# Substitutions in a minibinder against a DcrB-related protein

The starting design is an 85-residue minibinder with three helices, the second of which lies across the strands of its target, a DcrB-related protein from Enterobacteriaceae. Every structure and outcome here is computed, and none rests on a measurement.

Target sequence: MKTYPLPEASLPLPGEGWLDNSMNVFRHPVTQASVIVTRGKCAQNRSLDDELDAQWQQLLSMTEQFDMGPRKPVSLPGCPDVAARETCCSFTRAGVTYHQWQLALLLPDSQSLLVATQTTLNEPQEEDLRYRETLKQGIRLSR

Starting design: SEKQARIEEFKKALRELLEMLRELRDDENDETSSIMPLNYAVADAYPYRDLVKELGASPEDMKEVEDLMAEIRKTAYEVNIKYQQ

In silico complex, binder last:
């Protein structure tokens, strides 16, 4: 039986054919840093870069004042055949400057997207940067 | 006051994020999973409750902020479900 581990308990999964539509939000109540994990789908025969281009274009059409860094390929030692990209950006809203790092993965069999977004209200500190490396080194595909 | 002006600025920002999420929810085009706009809106909104509280917002302003945050969470959930199907 497959289980879904939470900090409080492990839950039995409901079974085959069920979709996991969850979004995970981890937040530090003192620093206001967050890590958000979201799921999506990439259209058939669309590359990860094409999908990310479309999604960023959608966001930029709805917002202003992003300072986007270059999208970089990522090697994931735990799943080296998975296409992955990382992007850093920053933006200012209501006098608050946000720094984001985003890691996006395209799962080859399902065309499923998995995106982790780290957001900080300050320049990322050593512990934030360490988490980015921990995440990239530790990701494994579920069986 | 200057603190009150900041509080109003945060409330305006929350309303704009809510509007953004409603546009994503109501958009009939579902060819793109809209993950980036969803993540932006959720990440942007999370610190605002605490920031407004730090500025000493009145109970009325705190209630308005909390109501906006609740609506944002609800609408973000609706967007999340729509684009994962």
């Amino acid at each position: 039986m497959k289980t879904y581990p939470l900090p409080e308990a492990s839950l039995p999964l409901p079974g085959e054919g069920w979709l996991d539509n969850s979004m995970n939000v981890f937040r530090h109540p003192v620093t206001q840093a967050s890590v958000i994990v979201t799921r999506g789908k990439c259209a058939q025969n669309r590359s990860l870069d094409d999908e990310l281009d479309a999604q960023w274009q959608q966001l930029l059409s709805m917002t202003e004042q992003f300072d986007m860094g270059p999208r970089k390929p990522v090697s994931l030692p735990g799943c080296p055949d998975v296409a992955a990209r990382e992007t850093c950006c920053s933006f200012t809203r209501a006098g608050v400057t946000y720094h984001q790092w985003q890691l996006a993965l395209l799962l080859p069999d399902s065309q499923s997207l998995l995106v982790a977004t780290q957001t900080t209200l300050n320049e990322p500190q050593e512990e934030d940067l360490r988490y980015r490396e921990t995440l990239k080194q530790g990701i494994r595909l579920s069986r | 006051s200057e603190k009150q002006a900041r509080i109003e600025e945060f409330k305006k920002a929350l309303r704009e994020l809510l509007e953004m999420l409603r546009e994503l929810r109501d958009d009939e085009n579902d060819e793109t999973s809209s993950i980036m706009p969803l993540n932006y809106a959720v990440a942007d909104a999370y610190p605002y409750r605490d920031l407004v509280k730090e500025l000493g917002a009145s109970p009325e302003d705190m209630k308005e902020v909390e109501d906006l945050m609740a609506e944002i969470r609800k609408t973000a959930y609706e967007v999340n479900i729509k684009y994962q199907q």

At the beginning of helix 2, binder I35 and M36 settle among target L52, W56, L113 and V115. Farther along, binder N39 hydrogen-bonds to target T38 and T117, and binder Y40 lies against target L59, T63, F66 and F91. Helix 1 runs past target M62, R93 and A94, while helix 3 reaches target N21 and R39.

Each step makes a substitution in the binder and compares the result with the baseline, the best design up to that point.

## Step 1: Y83N

If Y83N is made, predicted binding to the target is far better. The tyrosine, near the end of helix 3, only grazes target G40 and K41, whereas the asparagine forms a backbone-to-backbone hydrogen bond with K41. A smaller side chain may let the main chains approach.

Elsewhere, binder Y48 gains contacts with target R93, A94 and V96, while binder D44 loses its salt bridge to R93, so the cause need not be local. Y83N enters the baseline.

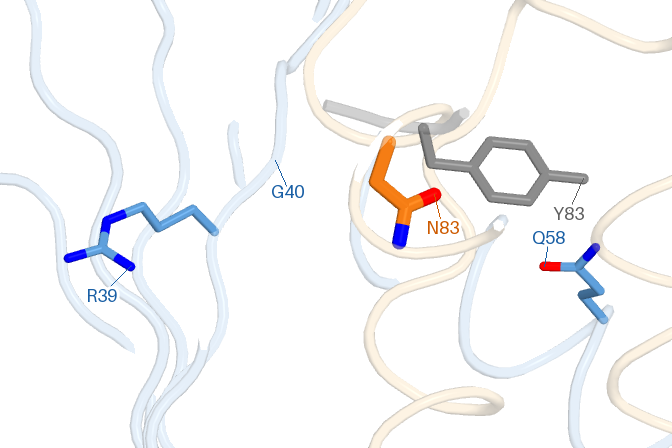
Y83N is shown with the old side chain in gray, the new one in orange, and target R39, G40 and Q58 in blue. Each close-up shows one of several predicted models, with close polar atoms joined by dashes; some don't hold up in repeat predictions, and the text doesn't count them.

## Step 2: Y40L

Y40L in the binder is expected to lower affinity for the target. In the baseline, this helix 2 tyrosine rests against target L59, T63 and F91 and hydrogen-bonds to R93. Leucine finds hydrophobic partners in target L59, F66 and F91 but gives up T63 and the hydrogen bond. The site probably favors a long aromatic side chain with a polar tip. Tyrosine stays.

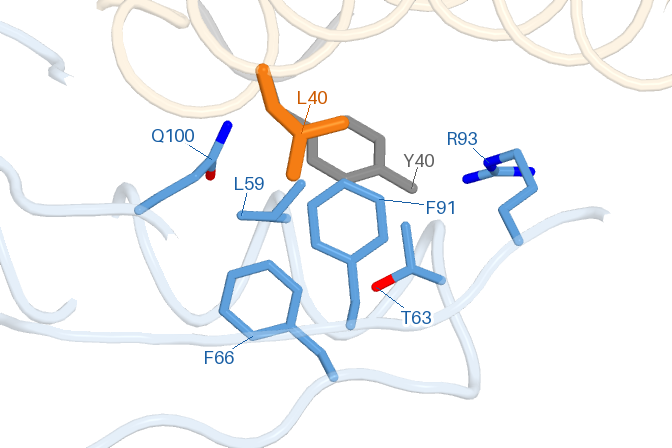
Y40L is shown among target L59, T63, F66, F91 and R93.

## Step 3: L17R

For L17R, the model expects binding to fall. The leucine in helix 1 lies against target R93. Arginine keeps that contact but brings its own positive charge close, and repulsion is the likely cost. The baseline keeps leucine.

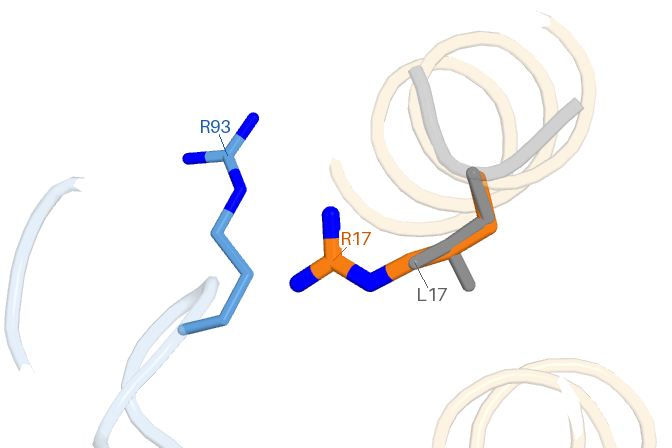
L17R is shown beside target R93.

## Step 4: D44Q

In the predictions, D44Q appears to boost binding. Both side chains sit against target F91 and Y98 from helix 2. Glutamine hydrogen-bonds to target R93, with which the baseline aspartate no longer forms a salt bridge, although a backbone bond to Y98 disappears. A neutral amide may tolerate these aromatic surroundings better than an unpaired charge. D44Q is carried forward with Y83N.

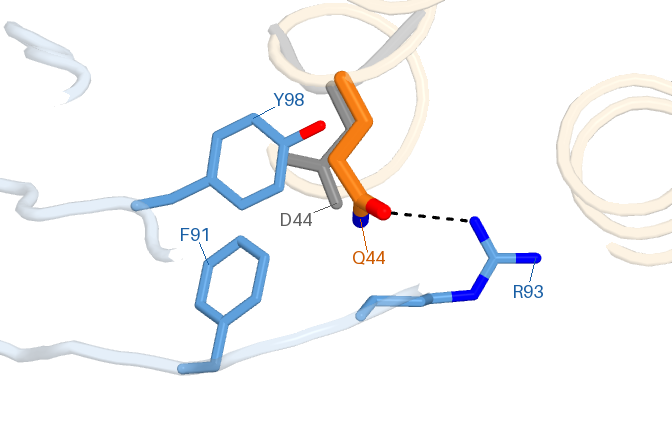
D44Q is shown with target F91, R93 and Y98.

## Step 5: P37L

If P37L is made, modelled binding is comparable. Proline, early in helix 2, touches Q58, L59 and M62 on a target helix. Leucine meets the same residues, so its extra bulk brings no new partner, and binder L24 loses contact with target M62. The substitution is not kept.

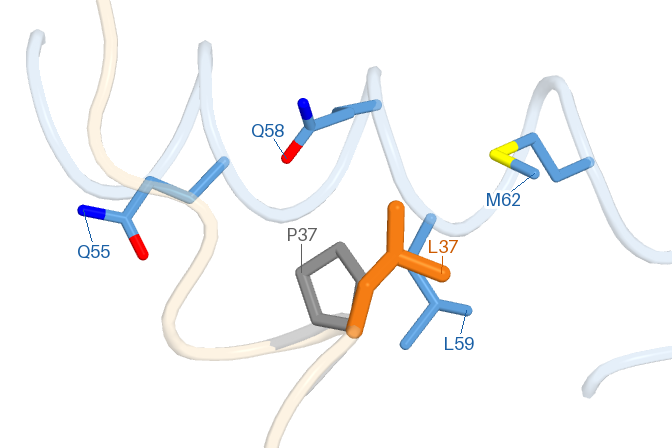
P37L is shown with target Q55, Q58, L59 and M62.

## Step 6: Y46W

Y46W is expected to leave affinity intact. Either ring, late in helix 2, leans on target R27. Aromatic faces commonly pair with arginine, and tyrosine seems to supply as much surface as this contact can use. The baseline is unchanged.

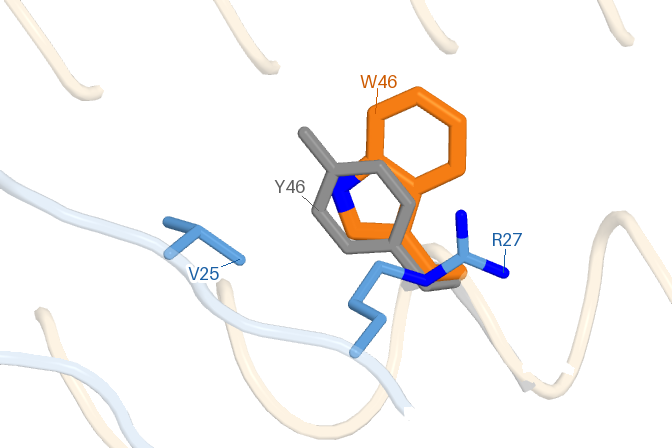
Y46W is shown near target V25 and R27.

## Step 7: P37A

For P37A, the model expects binding to hold. Alanine only brushes target Q58 and L59 and falls short of M62, all of which proline contacts. This suggests that neither those contacts nor the rigid proline ring contribute much. Alanine is not adopted.

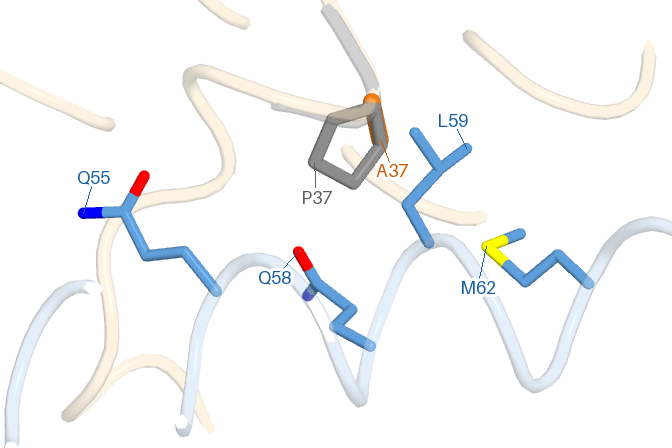
P37A is shown beside target Q55, Q58, L59 and M62.

## Step 8: P37W

As computed, P37W appears to be neutral. Tryptophan keeps the partners of proline, reaches target T63 and hydrogen-bonds to the backbone of target Q58. Meanwhile, binder M20 and L24 both lose target M62. Gains and losses may cancel, though the simplest reading, given leucine and alanine, is that the position tolerates many sizes. Proline remains.

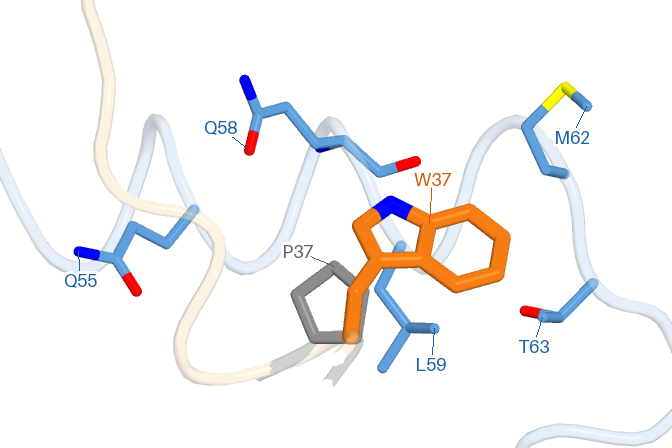
P37W is shown with target Q58, L59, M62 and T63.

## Step 9: Q84D

If Q84D is made, binding is predicted to be similar. Glutamine, at the end of helix 3, hydrogen-bonds to the backbone and side chain of target N21 and lies against R39. Aspartate keeps the side-chain bond and the R39 contact, but its charge yields no salt bridge with that arginine. The baseline keeps glutamine.

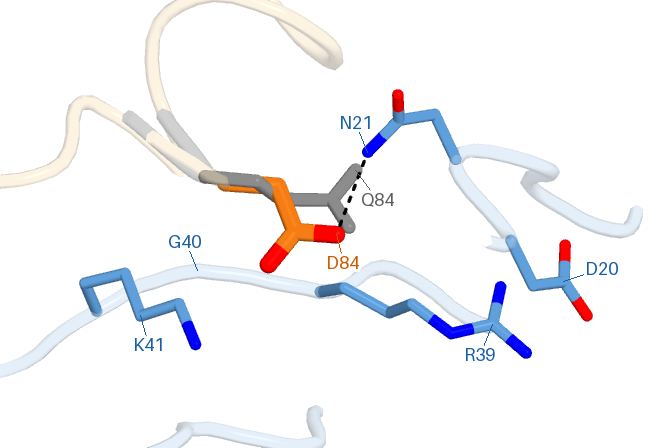
Q84D is shown near target D20, N21, R39 and K41.

## Step 10: Q84L

Q84L is expected to preserve affinity. Leucine still touches target N21 and R39 but lacks the hydrogen bonds of glutamine, which therefore look dispensable. The backbone bond between binder N83 and target K41 also disappears, so that bond alone is unlikely to explain the large predicted gain from Y83N. Leucine is not carried forward.

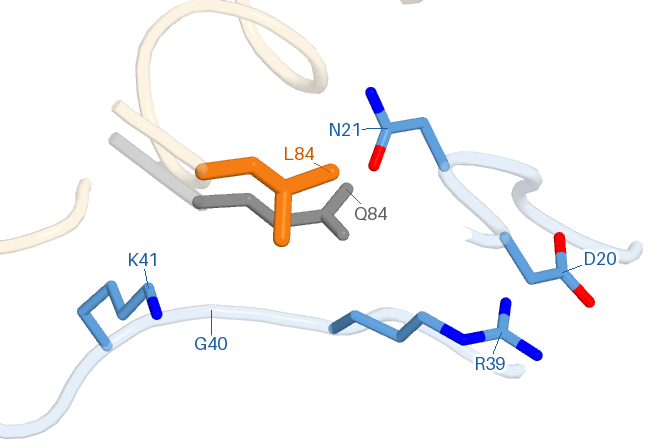
Q84L is shown with target N21, R39, G40 and K41.

## Step 11: N39H

For N39H, the model expects binding to rise. This helix 2 position faces the target's strands, where asparagine hydrogen-bonds to T38 and T117. Histidine retains those bonds and fits its ring against target I36, T38, V115 and T117. It probably helps by filling more space while still satisfying the threonine hydroxyls.

Binder M36, V42 and Y77 also gain contacts, with target V115, M23 and N21 respectively. N39H joins D44Q and Y83N in the baseline.

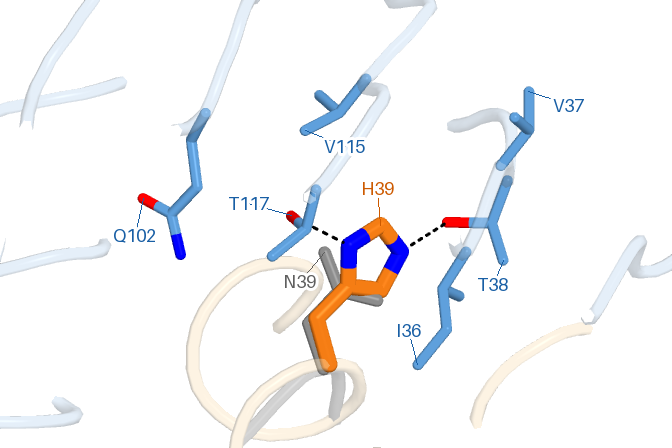
N39H is shown among target I36, T38, V115 and T117.

## Step 12: F10M

In the model, F10M appears to be neutral. Phenylalanine in helix 1 rests on target A94 and V96, which methionine only skims. The ring's contact with this small hydrophobic patch seems to count for little. The baseline is unchanged.

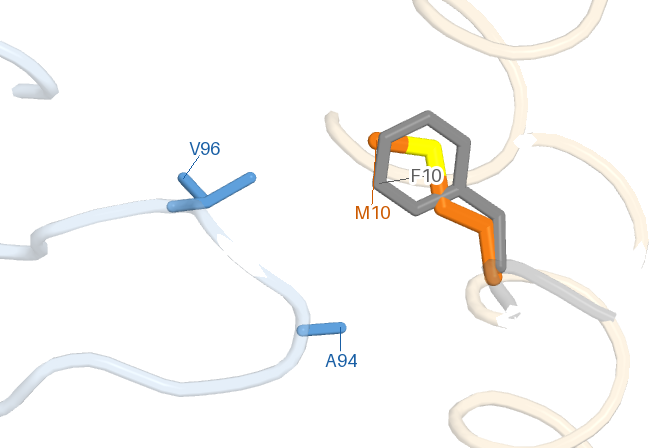
F10M is shown beside target A94 and V96.

## Step 13: F10K

If F10K is made, predicted binding is comparable. Lysine exchanges the ring's contacts with target A94 and V96 for a hydrogen bond to the A94 backbone. Together with methionine, this points to a peripheral position that accepts quite different chemistry. Phenylalanine stays.

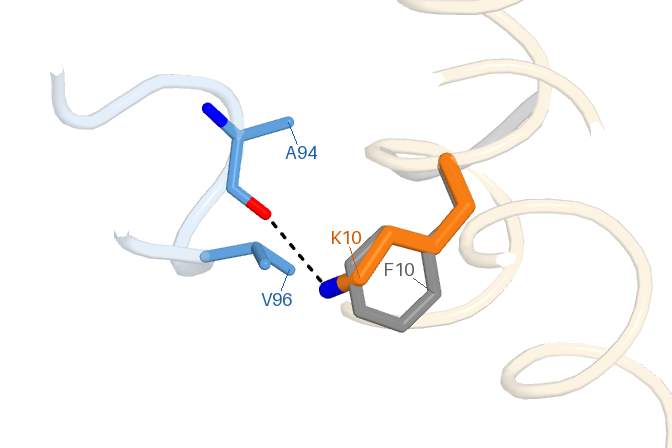
F10K is shown with target A94 and V96.

## Step 14: L24A

L24A is expected to leave affinity about where it is. Shortening this helix 1 side chain removes its contact with target M62 and leaves a faint one with Q58. Binder I35 and M36 lose backbone bonds to target Q55, while binder M20 and L38 gain contacts with target L59 and T38, perhaps in compensation. Alanine is not kept.

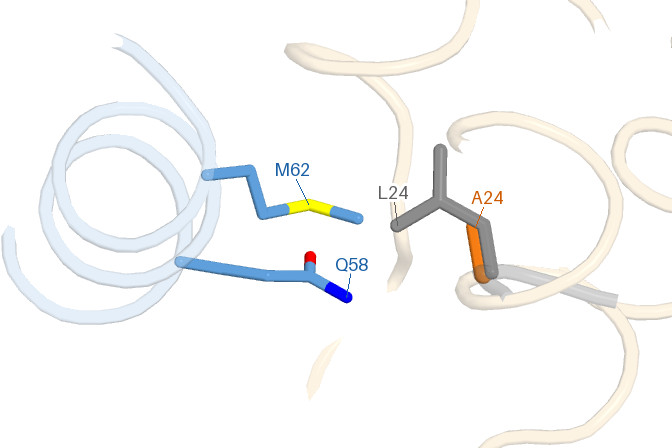
L24A is shown near target Q58 and M62.

## Step 15: N83D

For N83D, the model expects binding to hold. Aspartate makes the same main-chain hydrogen bond to target K41 as asparagine. The two are close in size but differ in charge, which suggests that compactness matters more here than charge. Asparagine remains.

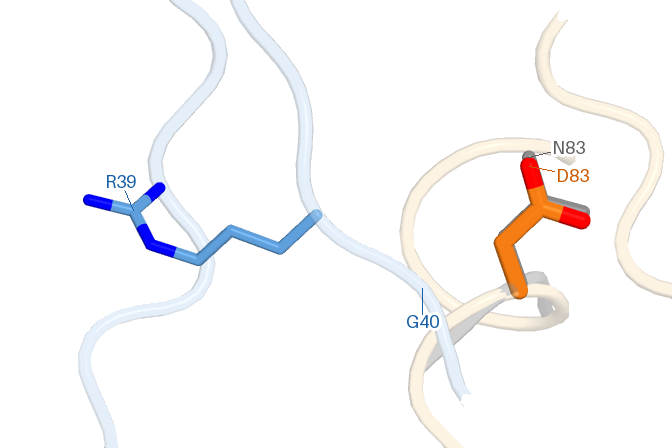
N83D is shown beside target R39 and G40.

## Step 16: M20L

By prediction, M20L appears to make little difference. Methionine and leucine both reach from helix 1 to target M62, and either hydrophobic side chain seems adequate for that contact. The baseline keeps methionine.

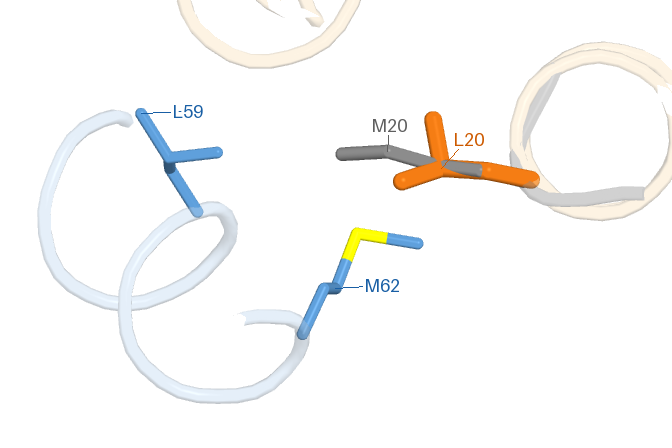
M20L is shown with target L59 and M62.

## Step 17: Y48I

If Y48I is made, computed binding is much the same. This helix 2 tyrosine contacts target R93, A94, V96 and Y98, with hydrogen bonds to Y98 and the R93 backbone. Isoleucine scarcely reaches R93 and Y98. Binder Q44 gains some packing against target R93, but the contacts do not explain why so broad a loss is tolerated. Tyrosine stays.

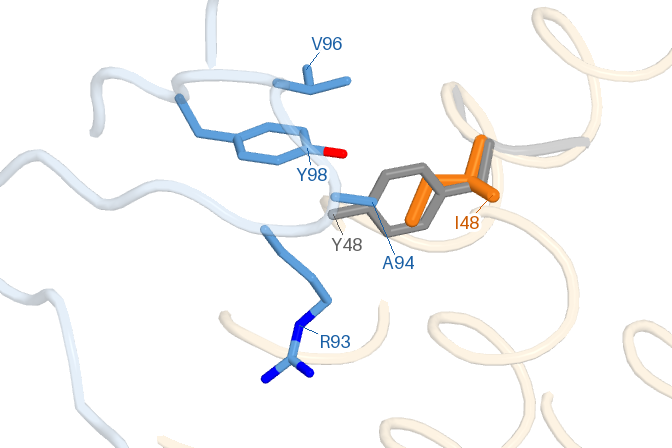
Y48I is shown among target R93, A94, V96 and Y98.

## Step 18: T32W

T32W is expected to leave affinity intact. In the loop before helix 2, threonine hydrogen-bonds to target R46 and touches A54 and Q55. Tryptophan keeps the latter contacts, loses the bond to R46, and instead meets and hydrogen-bonds to target Q58. The trade appears even and is not adopted.

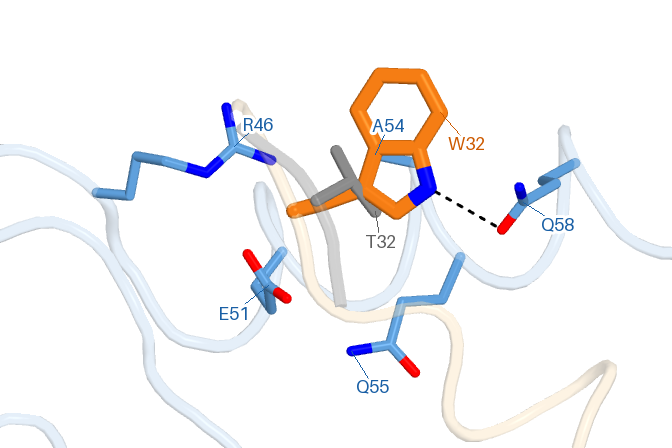
T32W is shown with target R46, A54, Q55 and Q58.

## Step 19: Q84G

For Q84G, the model expects binding to hold. Removing the side chain gives up the hydrogen bond to target N21 and leaves only glancing contact with R39 and K41. As with aspartate and leucine, the inference is that this position contributes little. The baseline is unchanged.

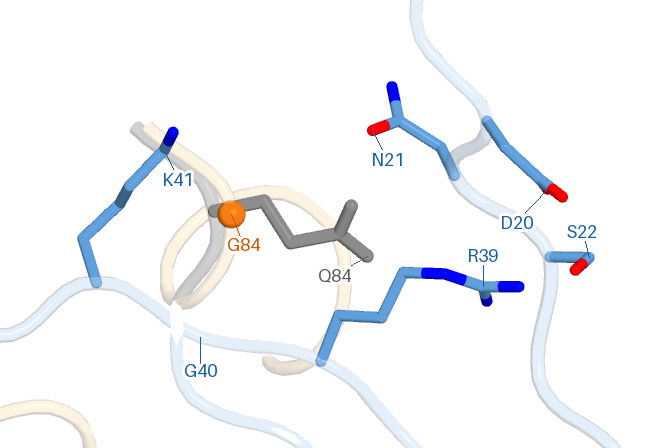
Q84G is shown near target N21, R39, G40 and K41.

## The resulting design: N39H/D44Q/Y83N

The best design in the series carries N39H/D44Q/Y83N. It is predicted to bind far better than the starting design, and its interface is modelled with confidence.

Final sequence: SEKQARIEEFKKALRELLEMLRELRDDENDETSSIMPLHYAVAQAYPYRDLVKELGASPEDMKEVEDLMAEIRKTAYEVNIKNQQ

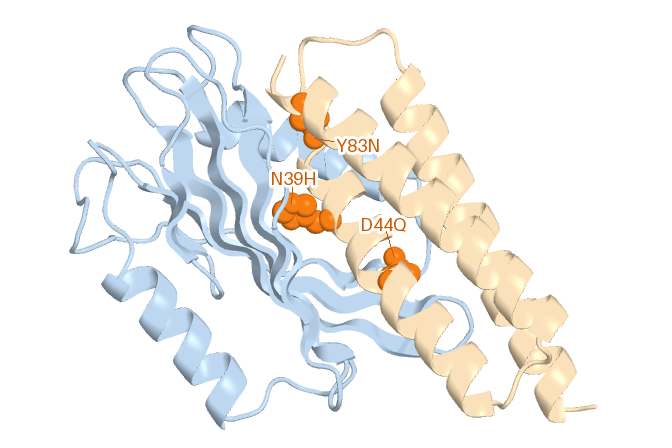
The final complex is shown with the target in pale blue, the binder in pale orange, and the side chains of N39H/D44Q/Y83N as orange spheres.

## What this target wants from a binder

The predictions favor an interface carried by helix 2, with side chains that combine packing and hydrogen bonding. At binder position 39 they prefer histidine, which covers target I36 and V115 while bonding to T38 and T117. At binder position 40 they prefer tyrosine, which spans the hydrophobic site around target L59 and F91 and bonds to R93. At binder position 44 they prefer neutral glutamine beside target F91, Y98 and R93. On helix 3, they favor a small polar residue at position 83, either asparagine or aspartate. Binder I35 and M36 also lie in the interface, but no step tests them.

The choices to avoid, by the same predictions, are a positive charge at binder position 17 next to target R93, leucine in place of the tyrosine at 40, and a bulky tyrosine at 83. Binder positions 10, 20, 24, 32, 37, 46, 48 and 84 accept the individual substitutions tried with little change in predicted binding, even where contacts are visibly added or removed.